Target, a bacterial zinc-dependent peptidase: MKVMRVLLQPIGENDWQLLARVALKIPQFLPFVECQVSPKAMPLPPGAITPRRQWLANALLSQLTVPSGFDRVVGITSVDLVVPPFNFVFGIAEIDGKRAVVSTARLTDHNEEITELRTVKEVLHELGHTLGLPHCPDPTCVAAFSNTLADTDRKGPQFCIKCYQKLLVAWQQQCCDAEEAEAK

Starting binder, a nanobody (VHH): QVQLQESGGGLVQAGGSLRLTCALSERIRRFDTLGWFRQPPGKEREFVASLRWDIDLTHYTDSVKGRFTISRDNAENTLYLQMNSLKTEDTAVYYCAASKIIAFTDPDGYNYWGQGTQVTVSS

This is the structural model for those sequences.
């Protein structure tokens, strides 16, 4: 099975050391993934800030492109994200797509290990959606819907067995489809 | 390639009911958010209802809350809008929409649209 190459793309100001640690941990929970941090941050999209000083999540997502040599891009930002009329979102992703965005704004804790774990959970969660995974009804699965930070803290960084098997099948199918397209 | 097709529109008396159906060419699980919008005569397209199917989260514009119900049937790849207690101001072309990204009231957040079905409510 081919390796999925994931780029963490900083958008705006970010904690570089946090992103490096997150990138190292993602493969521990998705072994078919290799994860790298882009050395260049992208600017926040002009005009996408709301009066409440939140940023439109779809605007950050829409400016992302998947660079040559990568299969996924996950934008990481320290600004607070919104999809109206929700008060905020931790992240968004394209279902069966290649792009996602995660915000660390509401994930921070004075304990850096907690911030790191929460960020790993959100990146894994959104990557699952890019492989077509819906929200899991098991509240301990990383694919479970998080409405609050307490929900994020309740779930583990692991996919449940059923969700993990769905991810393997989905990625294997994409690898097979790509091989068939090249053979043409 | 994704196609959405509305049906079930027509002429109905005020106070009546109508059920709109939207057939999707792909499985509902391939989307995050499903929605209904309407365009009243001479007005901009406006939000009616949305559904995030995997968590059953619904949202309605205030003017239809309590009268309209969005629902789906995953096995039939079908989205519904049950419209009860219809008023003349509900007269519009109704559109179903779908998005692979979280979307709610903003029509620009939806990537896939049906052709629309006319609903006319007479007094």
């Amino acid at each position: 099975m081919k390796v999925m190459r994931v780029l963490l793309q900083p958008i705006g100001e970010n904690d570089w050391q946090l992103l490096a640690r997150v990138a190292l941990k993602i493969p521990q929970f998705l072994p078919f993934v290799e994860c790298q941090v882009s050395p260049k941050a992208m600017p926040l999209p002009p005009g996408a800030i709301t009066p409440r000083r939140q940023w439109l999540a779809n605007a950050l997502l829409s400016q992302l492109t998947v660079p040559s040599g990568f299969d996924r891009v996950v934008g990481i930002t320290s600004v607070d994200l919104v999809v109206p009329p929700f008060n905020f979102v931790f992240g968004i992703a394209e279902i069966d797509g290649k792009r996602a965005v995660v915000s660390t704004a509401r994930l921070t804790d004075h304990n850096e290990e907690i911030t790191e774990l929460r960020t790993v959970k959100e990146v894994l969660h959104e990557l699952g959606h890019t492989l077509g995974l819906p929200h899991c009804p098991d509240p301990t699965c990383v694919a479970a819907f998080s409405n609050t930070l307490a929900d994020t803290d309740r779930k583990g960084p692991q996919f449940c067995i059923k969700c993990y098997q769905k991810l393997l099948v989905a990625w294997q199918q994409q690898c097979c489809d790509a091989e068939e397209a090249e053979a043409k | 390639q994704v196609q959405l097709q509305e049906s079930g529109g027509g002429l109905v008396q005020a106070g009546g009911s109508l059920r709109l159906t939207c057939a999707l060419s792909e499985r509902i699980r391939r989307f995050d958010t499903l929605g209904w919008f309407r365009q009243p005569p001479g007005k901009e397209r406006e939000f009616v209802a949305s559904l995030r199917w995997d968590i059953d989260l619904t949202h309605y514009t205030d003017s239809v809350k309590g009268r309209f119900t969005i629902s789906r049937d995953n096995a039939e790849n079908t989205l519904y809008l049950q419209m009860n207690s219809l008023k003349t101001e509900d007269t519009a072309v109704y559109y179903c929409a779908a998005s692979k990204i979280i979307a709610f009231t903003d029509p620009d957040g939806y990537n896939y649209w049906g052709q629309g079905t006319q609903v006319t409510v007479s007094s």

The site consisted mostly of target loops. The binder's CDR3 covered a largely hydrophobic surface including target L61, V83 to F86, I92 and I95. CDR2 met target P85, F86, P134, H135 and F145, and CDR1 formed a salt bridge with target D96.

Numbering is sequential along each chain, and residues belong to the binder unless marked as the target's. All structures and binding effects described here are model predictions, not experimental findings.

## Variant 1

D54S with F104L weakened predicted affinity relative to the starting design. In CDR2, serine kept a hydrogen bond to target H135 but lost aspartate's backbone bond there and its packing against target P134 and H135. In CDR3, L104 retained phenylalanine's partners, target V83 to F86, so the shortened residue 54 was the likelier cause.

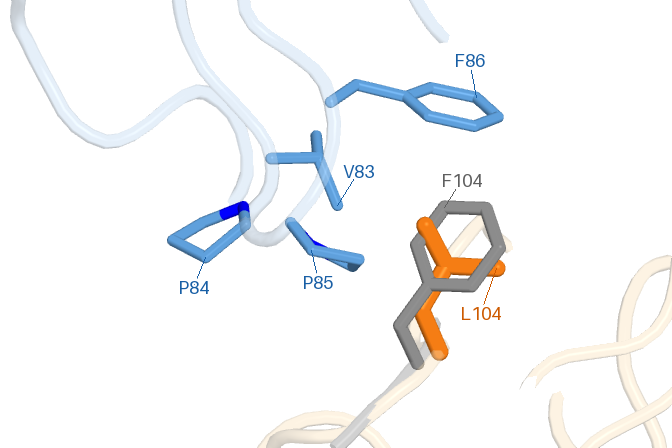
F104L beside target V83, P84, P85 and F86, with the old side chain gray, the new one orange and target residues blue. Each close-up shows one of several predicted models, with close polar atoms joined by dashes; some don't hold up in repeat predictions, and the text doesn't count them.

## Variant 2

After I55F and F104L, predicted affinity was far lower. No reliable complex was obtained, leaving the new contacts unknown. I55 in CDR2 had rested against target H135 and F145, where a rigid phenyl ring may have been too bulky.

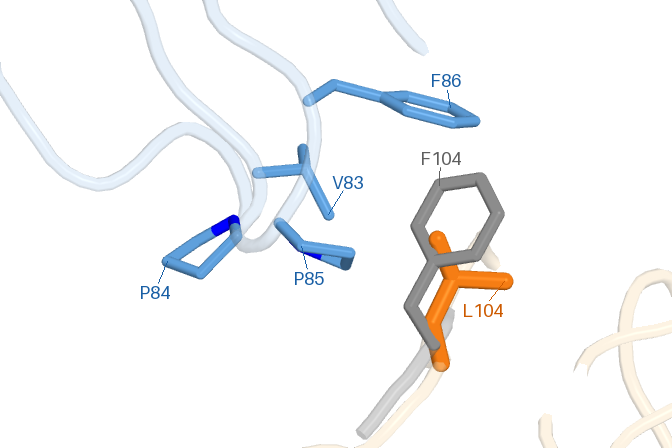
F104L with target V83, P84, P85 and F86.

## Variant 3

With D54E, I55L and T105K in the binder, modelled binding worsened. E54 still hydrogen-bonded to target H135, but both it and W53 lost target P134. L55 kept only target F145, and K105 gave up threonine's faint contact with target P84 and P85. Although R52 gained target F86, the longer acid may have unsettled CDR2.

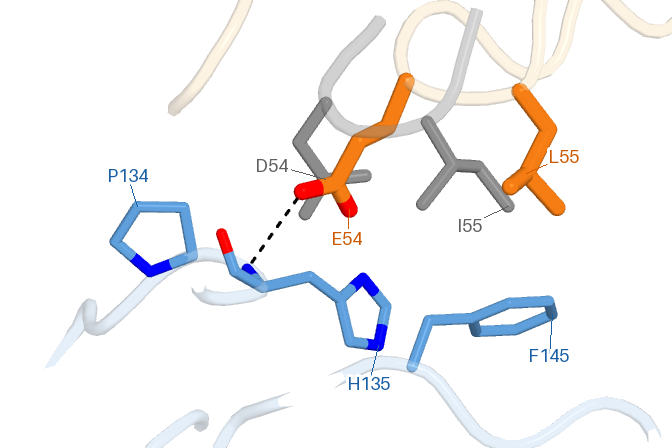
D54E and I55L near target P134, H135 and F145.

## Variant 4

For I102L with G109A, both in CDR3, the model predicted improved binding. L102 kept target V83 and I92 but lost target F86, while A109, like glycine, only grazed target N58. These contacts did not explain the gain. The variant became the running best.

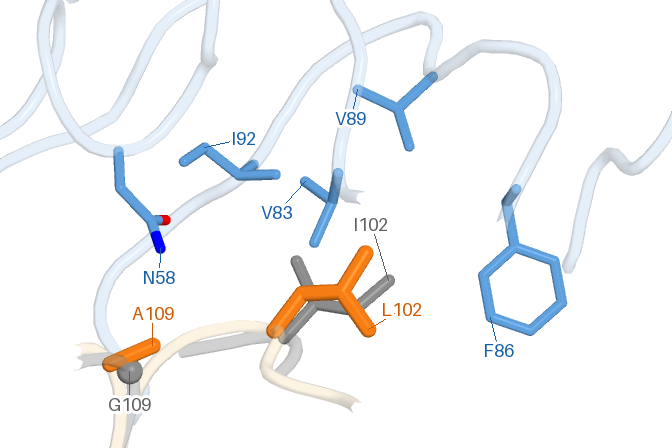
I102L and G109A among target N58, V83, F86, V89 and I92.

## Variant 5

The R30I, I101G variant was computed to reduce affinity sharply, and could not be placed on the target with confidence. Isoleucine could not supply R30's salt bridge to target D96, and glycine removed the side chain that had met target L61 and E94. Either loss may have been responsible.

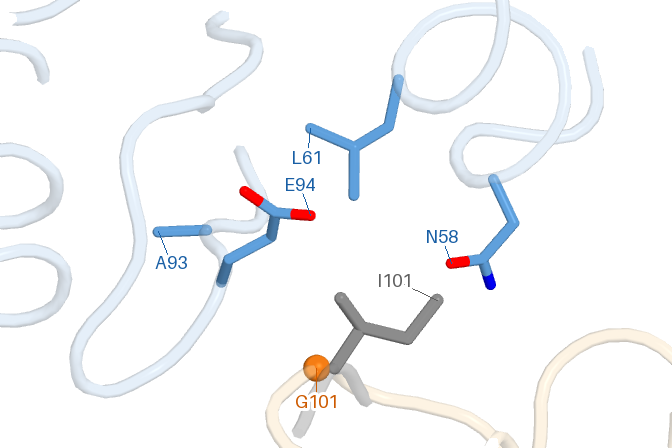
I101G with target N58, L61, A93 and E94.

## Variant 6

The model suggested that L57Y and I101V left affinity about where it was. Y57 still lay against target F86, V101 kept target L61 and E94, and the L102 backbone gained a hydrogen bond to target N58. Both replacements appeared to preserve the packing, but neither was carried forward.

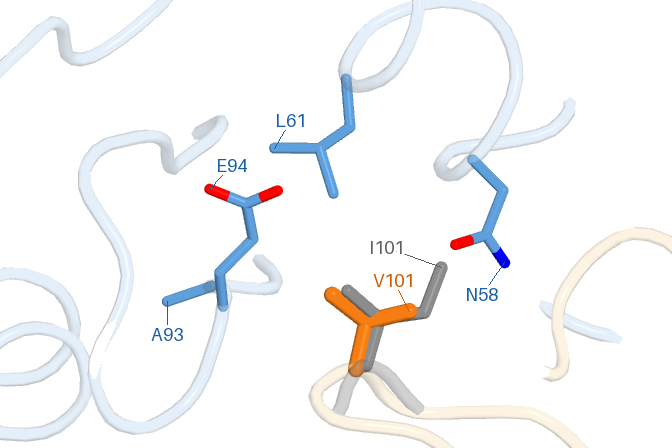
I101V beside target N58, L61, A93 and E94.

## Variant 7

R30H with I55N greatly weakened predicted affinity. Histidine, shorter and mostly uncharged, lost the salt bridge to target D96. Polar N55 found no stable partner in place of target H135 and F145. D54 also lost target P134, and L102 lost target I92, suggesting a wider loosening.

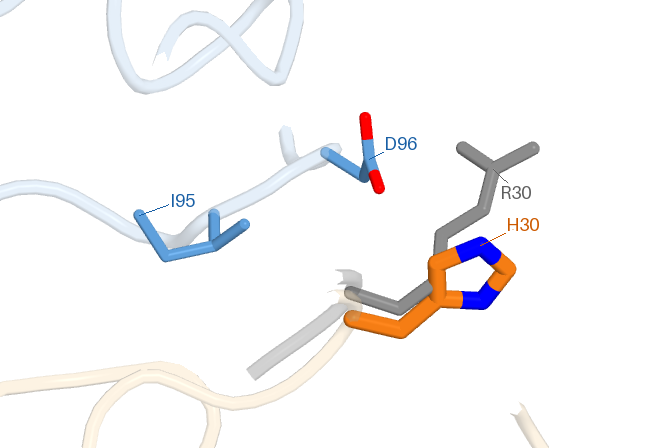
R30H near target I95 and D96.

## Variant 8

After R30S, D32I and I55L, expected affinity was much lower, and the binding geometry was uncertain. D32 in CDR1 had contacted target I95, and I55 had contacted target H135 and F145. Removing the positive charge opposite target D96 was a plausible cause, though not an isolated one.

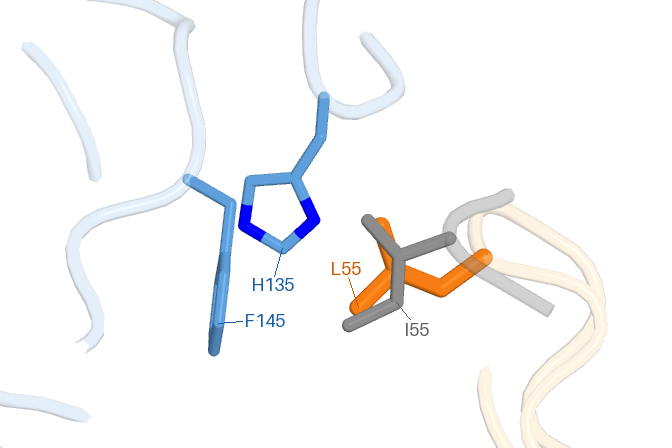
I55L with target H135 and F145.

## Variant 9

With R30M, H59M and I101R, modelled binding worsened markedly. M30 touched target D96 without a salt bridge. M59 added target F86, the L102 backbone bonded to target N58, and F104 lost target P85. R101 kept target L61 and gained a hydrogen bond to target S62 and a salt bridge to target E94, but lay near target R99. That repulsion and the lost charge at position 30 may have outweighed the gains.

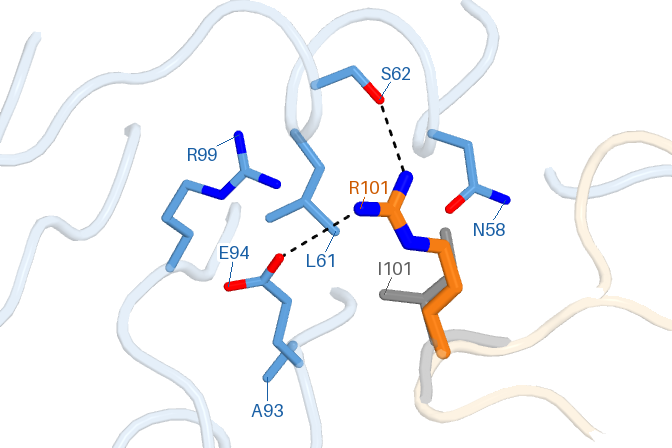
I101R among target L61, S62, E94 and R99.

## Variant 10

For R30L, F31R and D54K, the model predicted severely impaired binding and gave no dependable structure. F31 had only brushed target I95. The likelier causes were the loss of R30's salt bridge and the replacement of D54, a hydrogen-bond acceptor for target H135, with a positively charged donor.

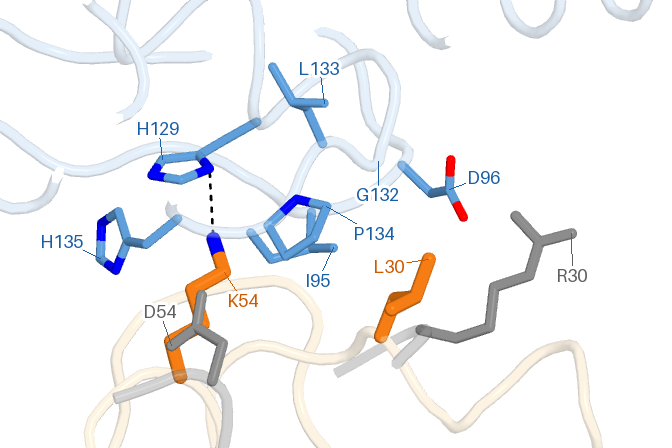
D54K and R30L with target I95, D96, P134 and H135.

## Variant 11

The D54R, I55L, L102I variant was computed to be strongly affinity-reducing, with no trustworthy bound arrangement. L102I restored the starting residue beside target V83 and I92, and I55L was conservative. Suspicion therefore fell mainly on arginine, which could not accept aspartate's hydrogen bonds from target H135.

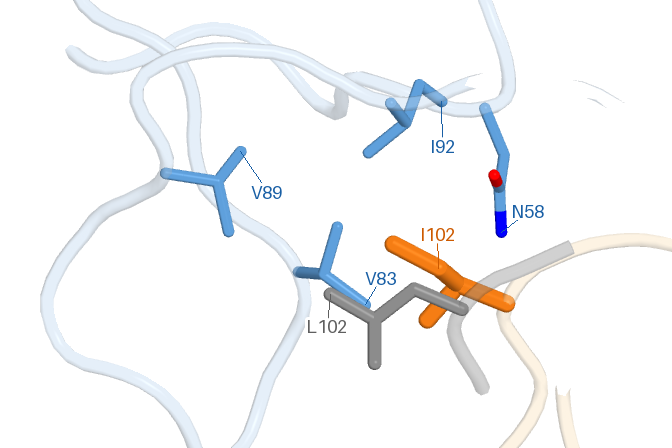
L102I near target N58, V83, V89 and I92.

## Variant 12

The model suggested that L57Y and F104Y left affinity essentially unchanged. Y57 again met target F86, while Y104 kept target P85 and F86 but lost target P84. This loop seemed to accept tyrosines without benefiting from their hydroxyls. Variant 4 remained the running best.

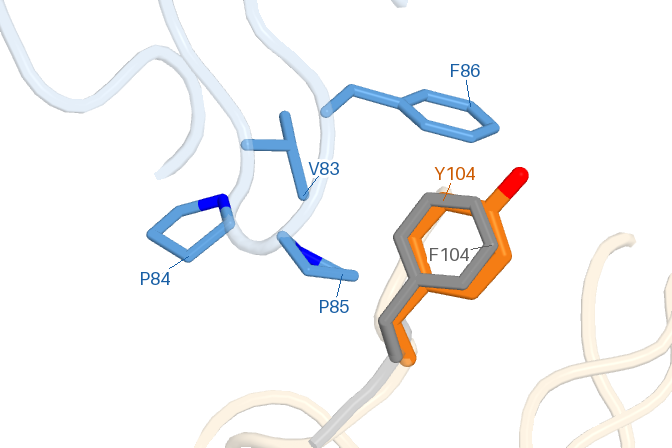
F104Y beside target V83, P84, P85 and F86.

## Variant 13

Together, R52Y, I55L and F104M improved predicted affinity. Y52 lightly touched target F86 and H135, whereas arginine had skimmed target H135 and F145. L55 preserved isoleucine's contacts, and M104 held target P85 and F86 without target P84. A109 settled against target N58, and D32 eased away from target I95.

Flexible methionine or an uncharged residue 52 may have fitted better, but neither was tested alone. The result also suggested that I55L had not by itself caused the earlier losses. All three mutations entered the running best.

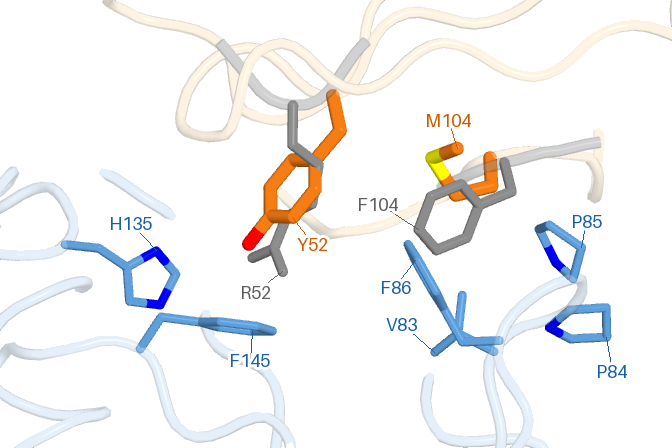
F104M and R52Y with target P84, P85, F86, H135 and F145.

## Variant 14

After H59I and L102F, predicted affinity was lower. I59 kept histidine's contact with target P85, although M104 lost its own. In the running best, L102 touched target V83, F86 and I92; phenylalanine exchanged the last for target V89, suggesting that the ring sat less well in this hydrophobic patch.

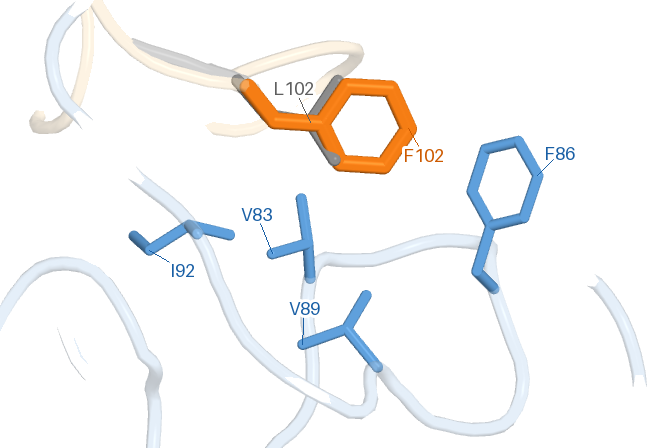
L102F among target V83, F86, V89 and I92.

## Variant 15

With D32I and T105I, modelled binding improved. I32 packed against target I95, which aspartate had scarcely reached, and I105 traded a hydrogen bond to the target P84 backbone for packing on that proline. Y52 gained target F86, and the L102 backbone bonded to target N58 as A109 lost its packing there. Matching nonpolar side chains to nonpolar partners probably helped, and both mutations were kept.

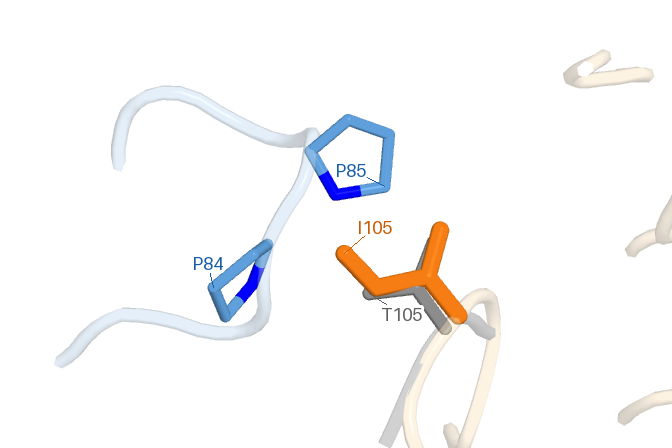
T105I beside target P84 and P85.

## Variant 16

For R30N with D54S, the model predicted greatly impaired binding. N30 lost the salt bridge to target D96 and merely grazed target I95. As in variant 1, S54 retained only a hydrogen bond to target H135. Weakening both polar anchors at once may explain the size of the drop.

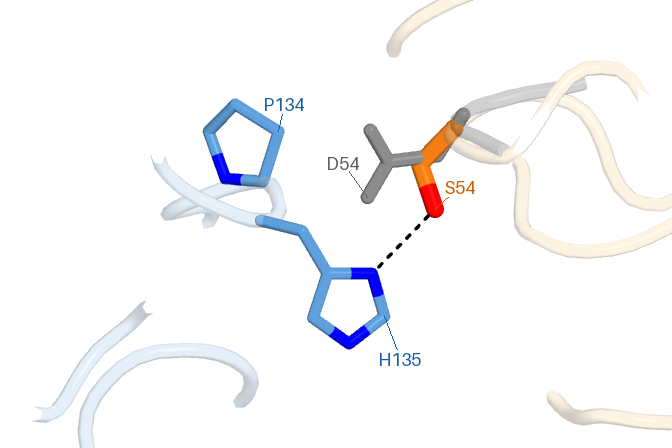
D54S near target P134 and H135.

## Final design and target preferences

The best design overall was variant 15, carrying D32I, R52Y, I55L, I102L, F104M, T105I and G109A. It was predicted to bind far better than the starting nanobody, through a confidently modelled interface.

Final sequence: QVQLQESGGGLVQAGGSLRLTCALSERIRRFITLGWFRQPPGKEREFVASLYWDLDLTHYTDSVKGRFTISRDNAENTLYLQMNSLKTEDTAVYYCAASKILAMIDPDAYNYWGQGTQVTVSS

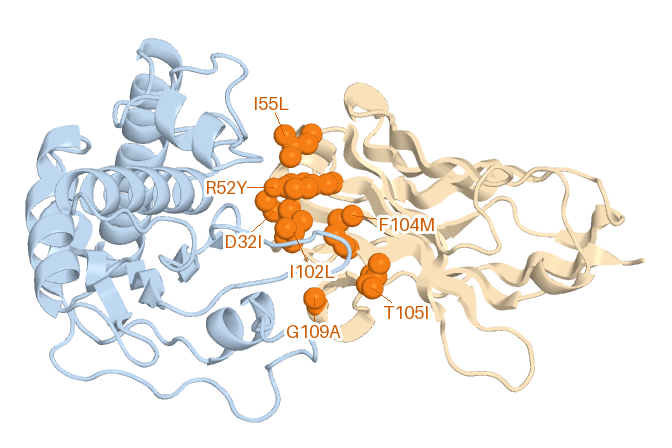
The whole final complex, with the target pale blue, the binder pale orange and side chains differing from the start as orange spheres.

The predictions favored arginine at position 30, paired with target D96, and aspartate at 54, hydrogen-bonded to target H135. Every variant that replaced either fared worse, although each also carried other mutations. K100, whose backbone bonded to that of target I95, was never varied.

Around these anchors, the predictions favored mostly medium-sized nonpolar side chains: isoleucine at 32 and 105 against target I95 and P84, leucine or isoleucine at 55 against target H135 and F145, isoleucine or valine at 101 against target L61, and leucine at 102 against target V83 and I92. Target P85 and F86 were covered by Y52, L57, H59 and M104, with tyrosine tolerated at 57 and 104. Because mutations came in groups, these individual preferences were inferred. With the same caution, the predictions argued against a positive charge at 54, phenylalanine or asparagine at 55, glycine or arginine at 101, and phenylalanine at 102.